Redesigning an antibody against a HicA family toxin

The surface this antibody covers is mostly beta strand, with adjoining loops and the edge of a helix, and it mixes polar and charged side chains with small hydrophobic patches. It belongs to a bacterial HicA family toxin from a type II toxin-antitoxin system. Every structure and binding outcome here is computed rather than measured.

Target sequence: MKLPRDLGGVELARLLCKHFGYRQVNQEGSHMILQTDAPRSHRLSVPAHPVLRPGTLNAILRAVADAKGIAKEDILRHL

Starting antibody: VH: QVQLVQSGSELKKPGASVKVSCKASEYSFSKMGVNWVKQAPGQGFEWMGWINTITGEPTYAQGFTGRFVFSLDTSVSTAYLQISSLKAEDTATYYCANSKNGALAYWGQGTTVTVSS VL: DVVMTQTPPSLPVNPGEPASISCRSSQSLQDGDGNNYLHWYLQKPGQSPQLLIYKASNRFSGVPDRFSGSGSGTDFTLKISWVEAEDVGVYFCSQSFEATRTFGGGTKLEIK

Computed backbone of the complex, before any changes:
Amino acid sequence: MKLPRDLGGVELARLLCKHFGYRQVNQEGSHMILQTDAPRSHRLSVPAHPVLRPGTLNAILRAVADAKGIAKEDILRHL
Amino acid sequence: QVQLVQSGSELKKPGASVKVSCKASEYSFSKMGVNWVKQAPGQGFEWMGWINTITGEPTYAQGFTGRFVFSLDTSVSTAYLQISSLKAEDTATYYCANSKNGALAYWGQGTTVTVSS
Amino acid sequence: DVVMTQTPPSLPVNPGEPASISCRSSQSLQDGDGNNYLHWYLQKPGQSPQLLIYKASNRFSGVPDRFSGSGSGTDFTLKISWVEAEDVGVYFCSQSFEATRTFGGGTKLEIK
């Protein structure tokens, strides 16, 4: 699956909270700090840029996939 | 240099309302989440919650979900704490703070609200 | 909520002596990457709190190197290798591992 070219950080953070068991626990500058507790505790920083750079987006998706034990494609299906 | 400047101390009667302001000194720091913390006289700290300055969405700690309202005016880089139906137990110093590295790194000077009959 | 238990509540010290403050949490503050979300603050008389140590062991900018933090999981320690008169005040630990932040009860450091 291709990475979306126009996805913003706020939209991604909302999707991760809605579908992947994250909650926002903090904000540090332009970064939203998300946390999940299952299957393990994982804390993730998502920039609130209007459009995420492809490298940044890919890194976030890989971090979530690793933390949740799922494929990156499982996350992309919600985008 | 990050600075958070709060409004002056207030003396109020029970049942009144108060609105505390917290102004950030730098434009980039107006995008930092604003935490509110209560310190009652002679006591420690209670975290009241925070407001996301990107989305405007508040999060309230349990115990602060009723009479307490967080809001923003992004045009002047200011966050607000409003307390309605003031009670004697609301007598405290209220701090705003920004987070860095998970810690509350930058604190306002505090605003003392005194509620007396 | 995570309960933070801080000891001692009062710590009289002579100038130049070391000081040590303990903080225990009711649950682990360590995330899956090994970061410990435990922080130390000092509130000097009449002032707002100032951050000393973040994530258990990292000194915040401008904090003298006589302050150090250690520990992991549920047990944490703040040490002052040499107490100065300017160090008087109340020290608080705090956790930000959970969404609801909580604080220890404080340790009042006084010069004997």

Numbering is sequential along each chain. Antibody residues are marked VH or VL, and all others are the target's. Each trial modifies the working design, the best so far.

What do VH p.Ser99Thr, VL p.Gly32Ser and VL p.Ala99His do together? The modelled interaction gets much weaker, and they are dropped. Originally, VH Ser99 hydrogen-bonds to target Asn26 and Glu28, VL Gly32 makes a backbone hydrogen bond with Ser41, and VL Ala99 grazes Arg23 and Val25. The variant cannot be placed reliably, so its contacts offer no explanation.

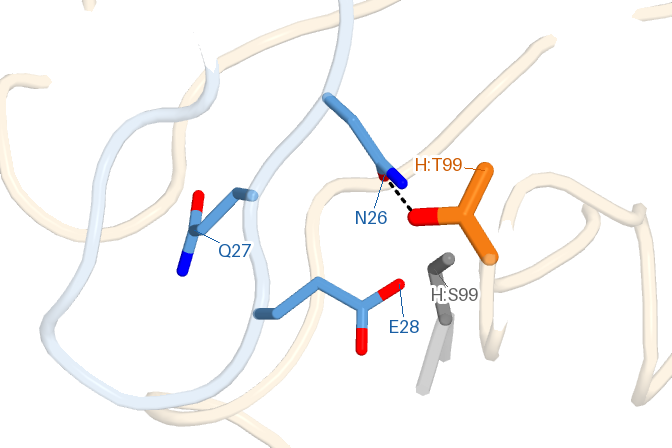
VH p.Ser99Thr, with the old side chain gray, the new one orange, and target Asn26, Gln27 and Glu28 blue. These views use one predicted model apiece and draw its polar contacts as dashes; the description keeps to bonds found in a majority of the models.

How does VH p.Met32Thr in CDR-H1 fare? It is predicted to bind more tightly and is kept. Methionine brushes target Gln27 and Gly29, while threonine also brushes Glu28, against which VH Ser99 now packs. The smaller residue may help neighboring loops settle.

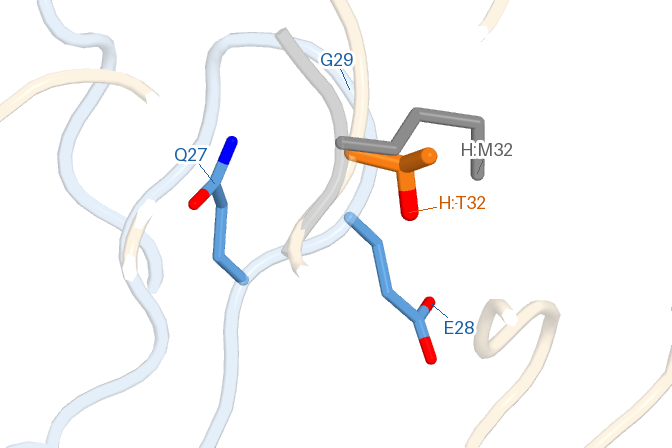
VH p.Met32Thr beside target Gln27, Glu28 and Gly29.

What follows from VH p.Trp50Tyr, VH p.Asn101Thr and VL p.Ala99Lys? This variant is expected to be a weaker binder and is set aside. VH Trp50 spans target Gln24 through Gln27, whereas the smaller tyrosine covers only Asn26. VL Lys99 loosens alanine's contact with Val25, and VH Thr101 preserves a backbone bond to Glu28. Either packing loss could be responsible.

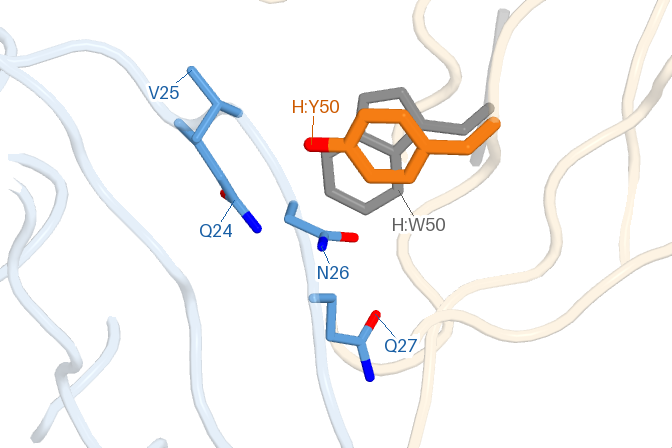
VH p.Trp50Tyr with target Gln24 through Gln27.

What about VL p.Tyr37Glu in CDR-L1? It is predicted to bind more weakly, so tyrosine stays. The ring rests against target Arg43, which glutamate hardly reaches. An opposite charge apparently cannot replace that packing.

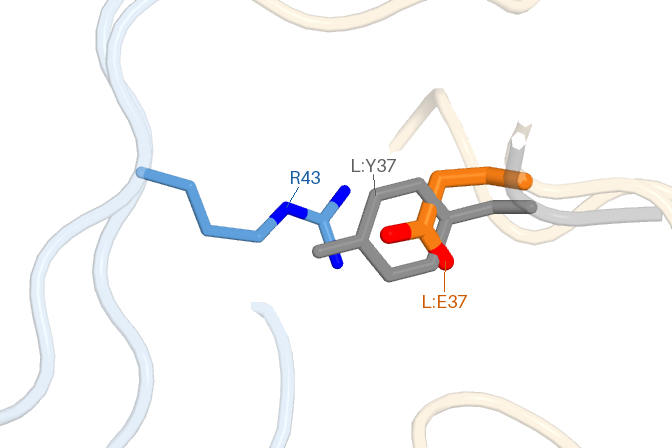
VL p.Tyr37Glu beside target Arg43.

How do VH p.Asn52Met, VH p.Gly102Phe and VL p.Ala99Pro combine? The modelled interaction gets stronger, and all three enter the working design. VH Met52 trades a hydrogen bond to target Gln24 for packing against Gln24, Gln27 and Met32. VH Phe102 gives up glycine's backbone bond to Glu28 and lies against Asn26, Ile33 and Arg43. VL Pro99 adds Arg23 and Gln35 to alanine's Val25 contact. Other bonds to Glu28 also disappear, so the added burial seems to outweigh them, though no single replacement can be credited.

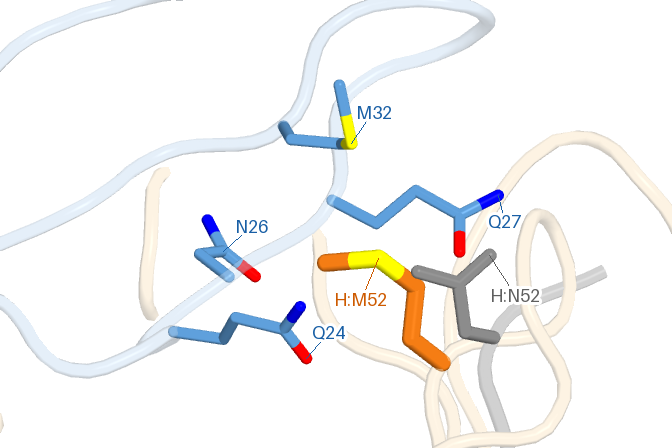
VH p.Asn52Met among target Gln24, Asn26, Gln27 and Met32.

What does VL p.Glu98Arg do in CDR-L3? The result is expected to be a stronger binder and is carried forward. Glutamate sits near the similarly charged target Asp37, while arginine packs against it and forms a salt bridge, probably turning repulsion into attraction.

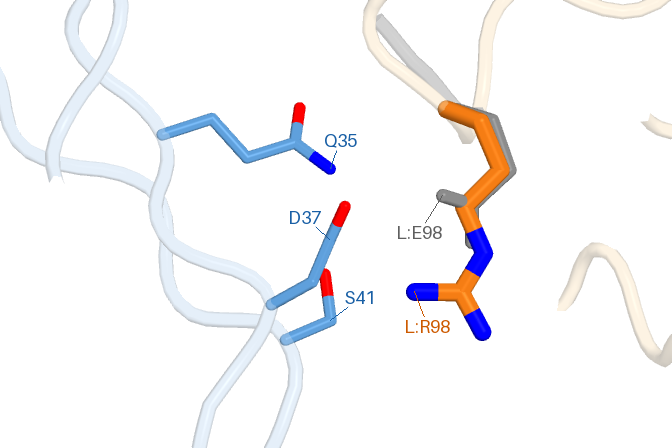
VL p.Glu98Arg with target Gln35, Asp37 and Ser41.

How does VH p.Lys31Gln in CDR-H1 compare? Predicted binding is about the same, and lysine stays. Both residues bond backbone to backbone with target Gly29, which may explain why the side chain matters little.

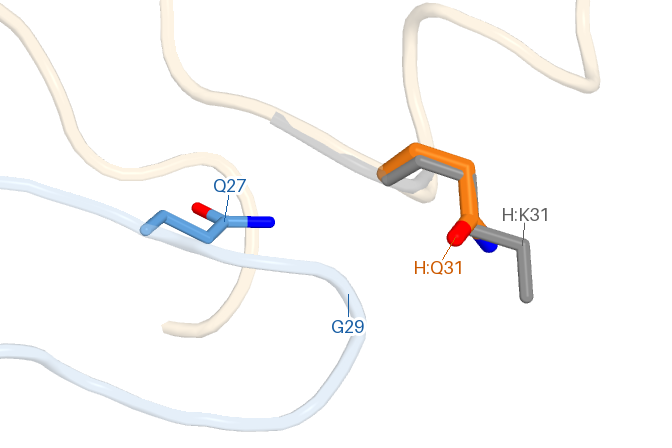
VH p.Lys31Gln near target Gln27 and Gly29.

What happens with VH p.Thr32Tyr, VH p.Phe102Lys and VL p.Arg101Ser? The antibody is much less likely to bind, by the model, and none is kept. VH Tyr32 skims target Gln27 as threonine does, but VH Lys102 loses the ring's packing against Asn26, Ile33 and Arg43. VL Ser101 loses a faint Asn26 contact, and hydrogen bonds elsewhere to Asn26, Gln35 and Arg43 vanish. Removing the ring is a plausible cause that this trial does not isolate.

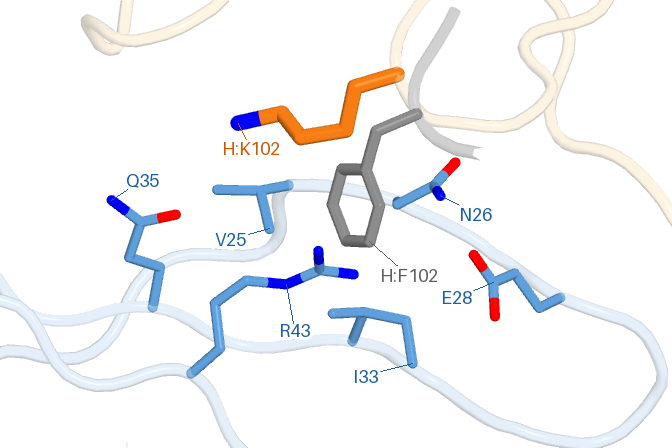
VH p.Phe102Lys with target residues including Val25, Asn26, Ile33 and Arg43.

What is the effect of VH p.Gly33Leu in CDR-H1? It is predicted to bind far more weakly and is discarded. Glycine only grazes target Gln27, while leucine presses against Asn26 and Gln27. However, VH Trp50 loses its packing with both, and VH Ile54 its backbone bond to Gln27, suggesting that leucine displaces its neighbors.

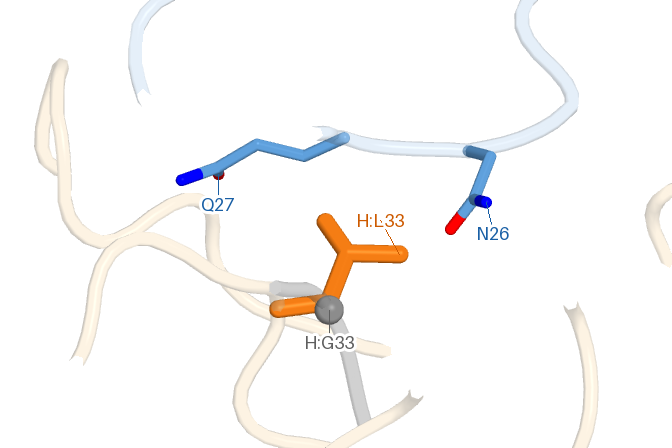
VH p.Gly33Leu beside target Asn26 and Gln27.

What comes of the reversion VL p.Pro99Ala in CDR-L3? The modelled interaction is essentially unchanged, and proline remains. Alanine keeps the contact with target Arg23 but not Val25. The earlier triple replacement therefore probably owes more to its VH changes.

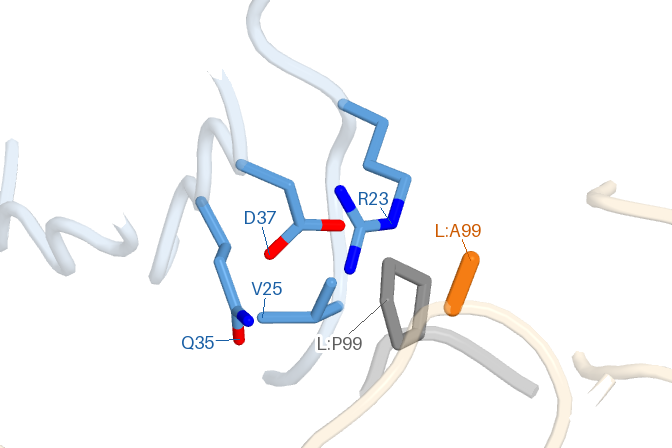
VL p.Pro99Ala with target Arg23, Val25, Gln35 and Asp37.

What if VH p.Gly33Leu is paired with VL p.Pro99Leu? The variant is expected to be a much weaker binder and is rejected. With no dependable bound structure, the fate of glycine's light contact with target Gln27 and proline's packing against Arg23 and Val25 is unknown. VH Leu33 could suffice, given its effect alone.

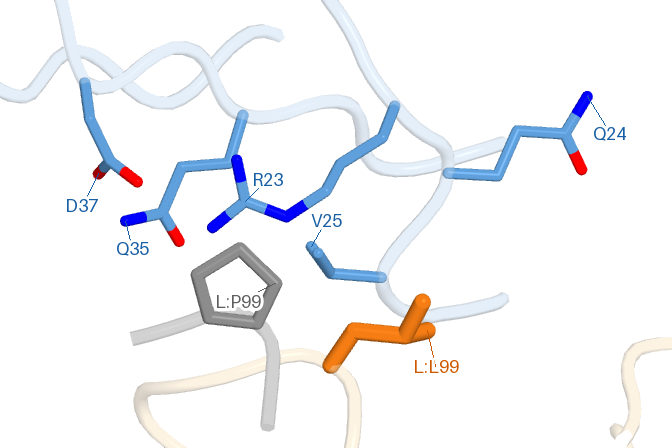
VL p.Pro99Leu with target Arg23 through Val25, Gln35 and Asp37.

And VH p.Gly33Ala? The modelled interaction again gets much weaker, so glycine stays. Alanine touches target Gln27 just as lightly, yet VH Trp50 loses its packing with Gln24 and Gln27, and VH Ile54 its bond to Gln27. Even a methyl group may crowd this spot, or the loop may need glycine's backbone freedom.

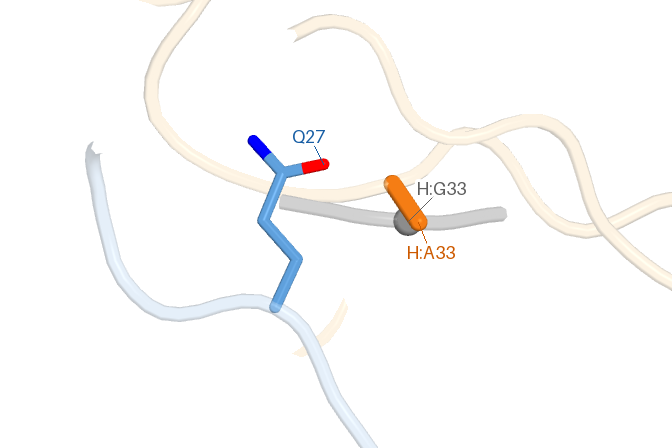
VH p.Gly33Ala next to target Gln27.

Where do VH p.Thr32Glu and VH p.Ser99Ile lead? The design is less likely to bind, by the model, and both are dropped. VH Glu32, like threonine, hardly meets target Gln27. In CDR-H3, isoleucine replaces serine's hydrogen bond to Asn26 with packing, and VL Phe97 loses its backbone bond to Arg43. Depriving Asn26 of a polar partner may contribute.

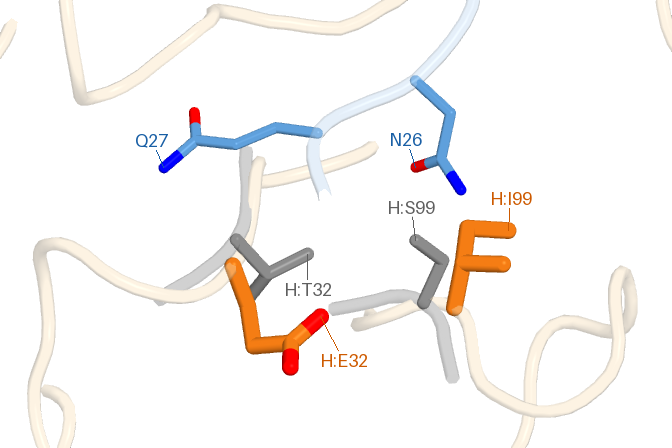
VH p.Ser99Ile and VH p.Thr32Glu with target Asn26 and Gln27.

What results from VH p.Gly33Ser, VH p.Ile54Lys and VH p.Phe102Arg? The variant is predicted to bind much more weakly and is not adopted. VH Ser33 gains a backbone bond to target Gln27, but VH Lys54 loses isoleucine's hold on Gln27 and Ala48, and VH Arg102 leaves Ile33 and Arg43. The antibody also shifts position. Losing glycine fits the earlier trials, although all three replacements could matter.

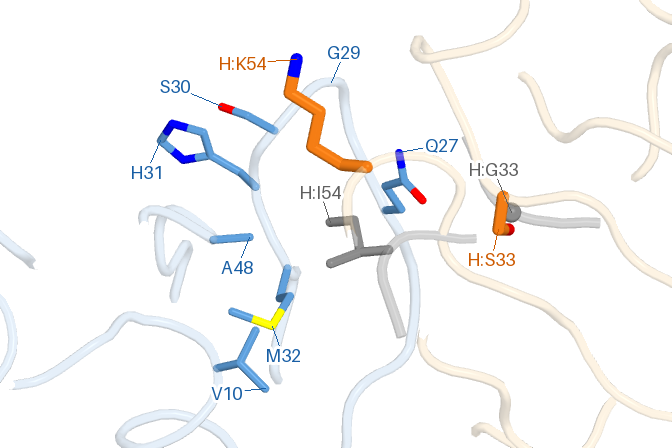
VH p.Ile54Lys and VH p.Gly33Ser with target residues including Gln27, Ser30 and Ala48.

How does VH p.Thr55Val in CDR-H2 turn out? It is expected to be a weaker binder, so threonine remains. Threonine sits against target Val10, whereas valine only skims it, and VH Ile54 loses its Ala48 contact. The two side chains are similar in size, so the hydroxyl may help position the loop.

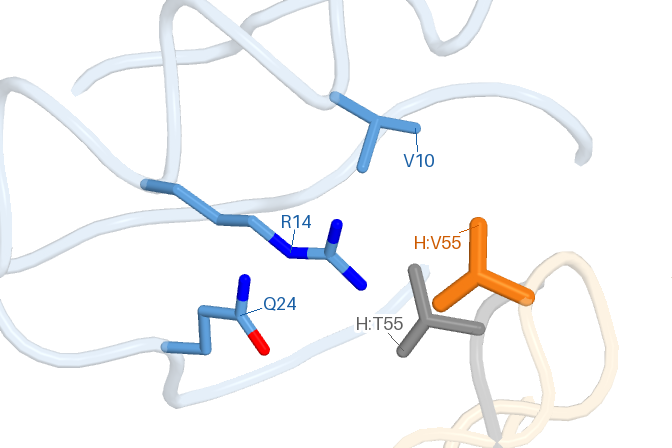
VH p.Thr55Val near target Val10, Arg14 and Gln24.

What does VH p.Thr53Val do in the same loop? It is about as likely to bind, by the model, and the working design stands. Valine loses threonine's side-chain hydrogen bond to target Gln27 but keeps the backbone one. New contacts from VH Trp50, VH Met52 and VH Ile54 may compensate.

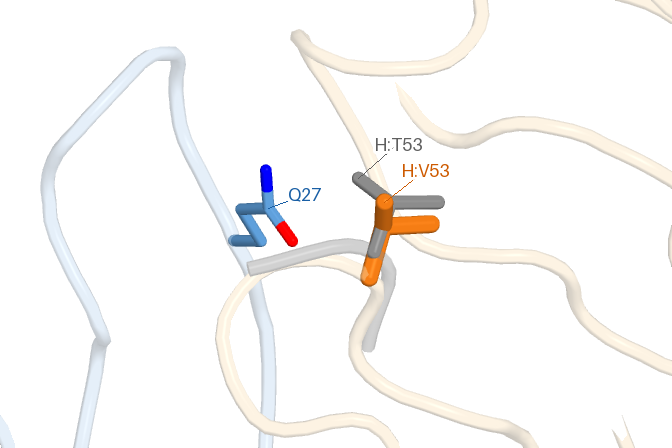
VH p.Thr53Val beside target Gln27.

What do VL p.Asp31Glu and VL p.Phe97Pro do together? The antibody is predicted to bind more tightly, and both are kept. In CDR-L1, aspartate has no stable target contact, while the longer glutamate forms a salt bridge with Arg43 and hydrogen bonds to Gln35 and Ser41. In CDR-L3, proline exchanges phenylalanine's contacts with those same residues for a backbone bond to Arg23 and packing against Val25. The loops appear to redistribute the work, but their separate contributions are unknown.

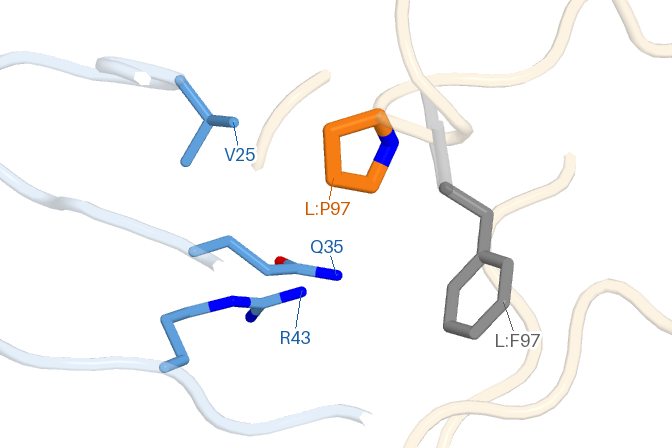
VL p.Phe97Pro with target Val25, Gln35 and Arg43, the previous antibody superimposed on the new pose.

This working design is the best overall and is expected to be a much stronger binder than the starting antibody. It carries p.Met32Thr, p.Asn52Met and p.Gly102Phe in VH, and p.Asp31Glu, p.Phe97Pro, p.Glu98Arg and p.Ala99Pro in VL.

Final sequence: VH: QVQLVQSGSELKKPGASVKVSCKASEYSFSKTGVNWVKQAPGQGFEWMGWIMTITGEPTYAQGFTGRFVFSLDTSVSTAYLQISSLKAEDTATYYCANSKNFALAYWGQGTTVTVSS VL: DVVMTQTPPSLPVNPGEPASISCRSSQSLQEGDGNNYLHWYLQKPGQSPQLLIYKASNRFSGVPDRFSGSGSGTDFTLKISWVEAEDVGVYFCSQSPRPTRTFGGGTKLEIK

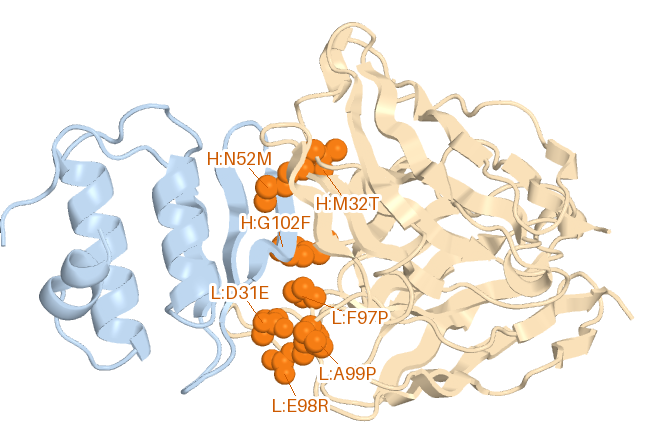
The final complex, with the target pale blue, the antibody pale orange and the replaced side chains as orange spheres.

What does this target want from a binder? The predictions favor large aromatic or hydrophobic side chains over the strand from target Gln24 to Gln27, supplied by VH Trp50, VH Met52, VH Ile54 and VH Phe102. Polar partners complete the modelled interface: VH Ser99 for Asn26, VH Glu57 for Arg14, VL Glu31 and the VL Tyr37 ring for Arg43, and backbone groups for Gln27 and Gly29. Threonine is preferred at VH 32 and VH 55. Arginine is favored over glutamate at VL 98, although its Asp37 salt bridge is not among the final contacts. VH 31, VH 53 and VL 99 show some tolerance.

The predictions argue most clearly against adding a side chain at VH Gly33 and, less strongly, against trading VL Tyr37 for glutamate. More tentatively, since the evidence comes from combined replacements, they disfavor a positive charge at VH 102, a smaller ring at VH 50 and a branched residue at VH 99.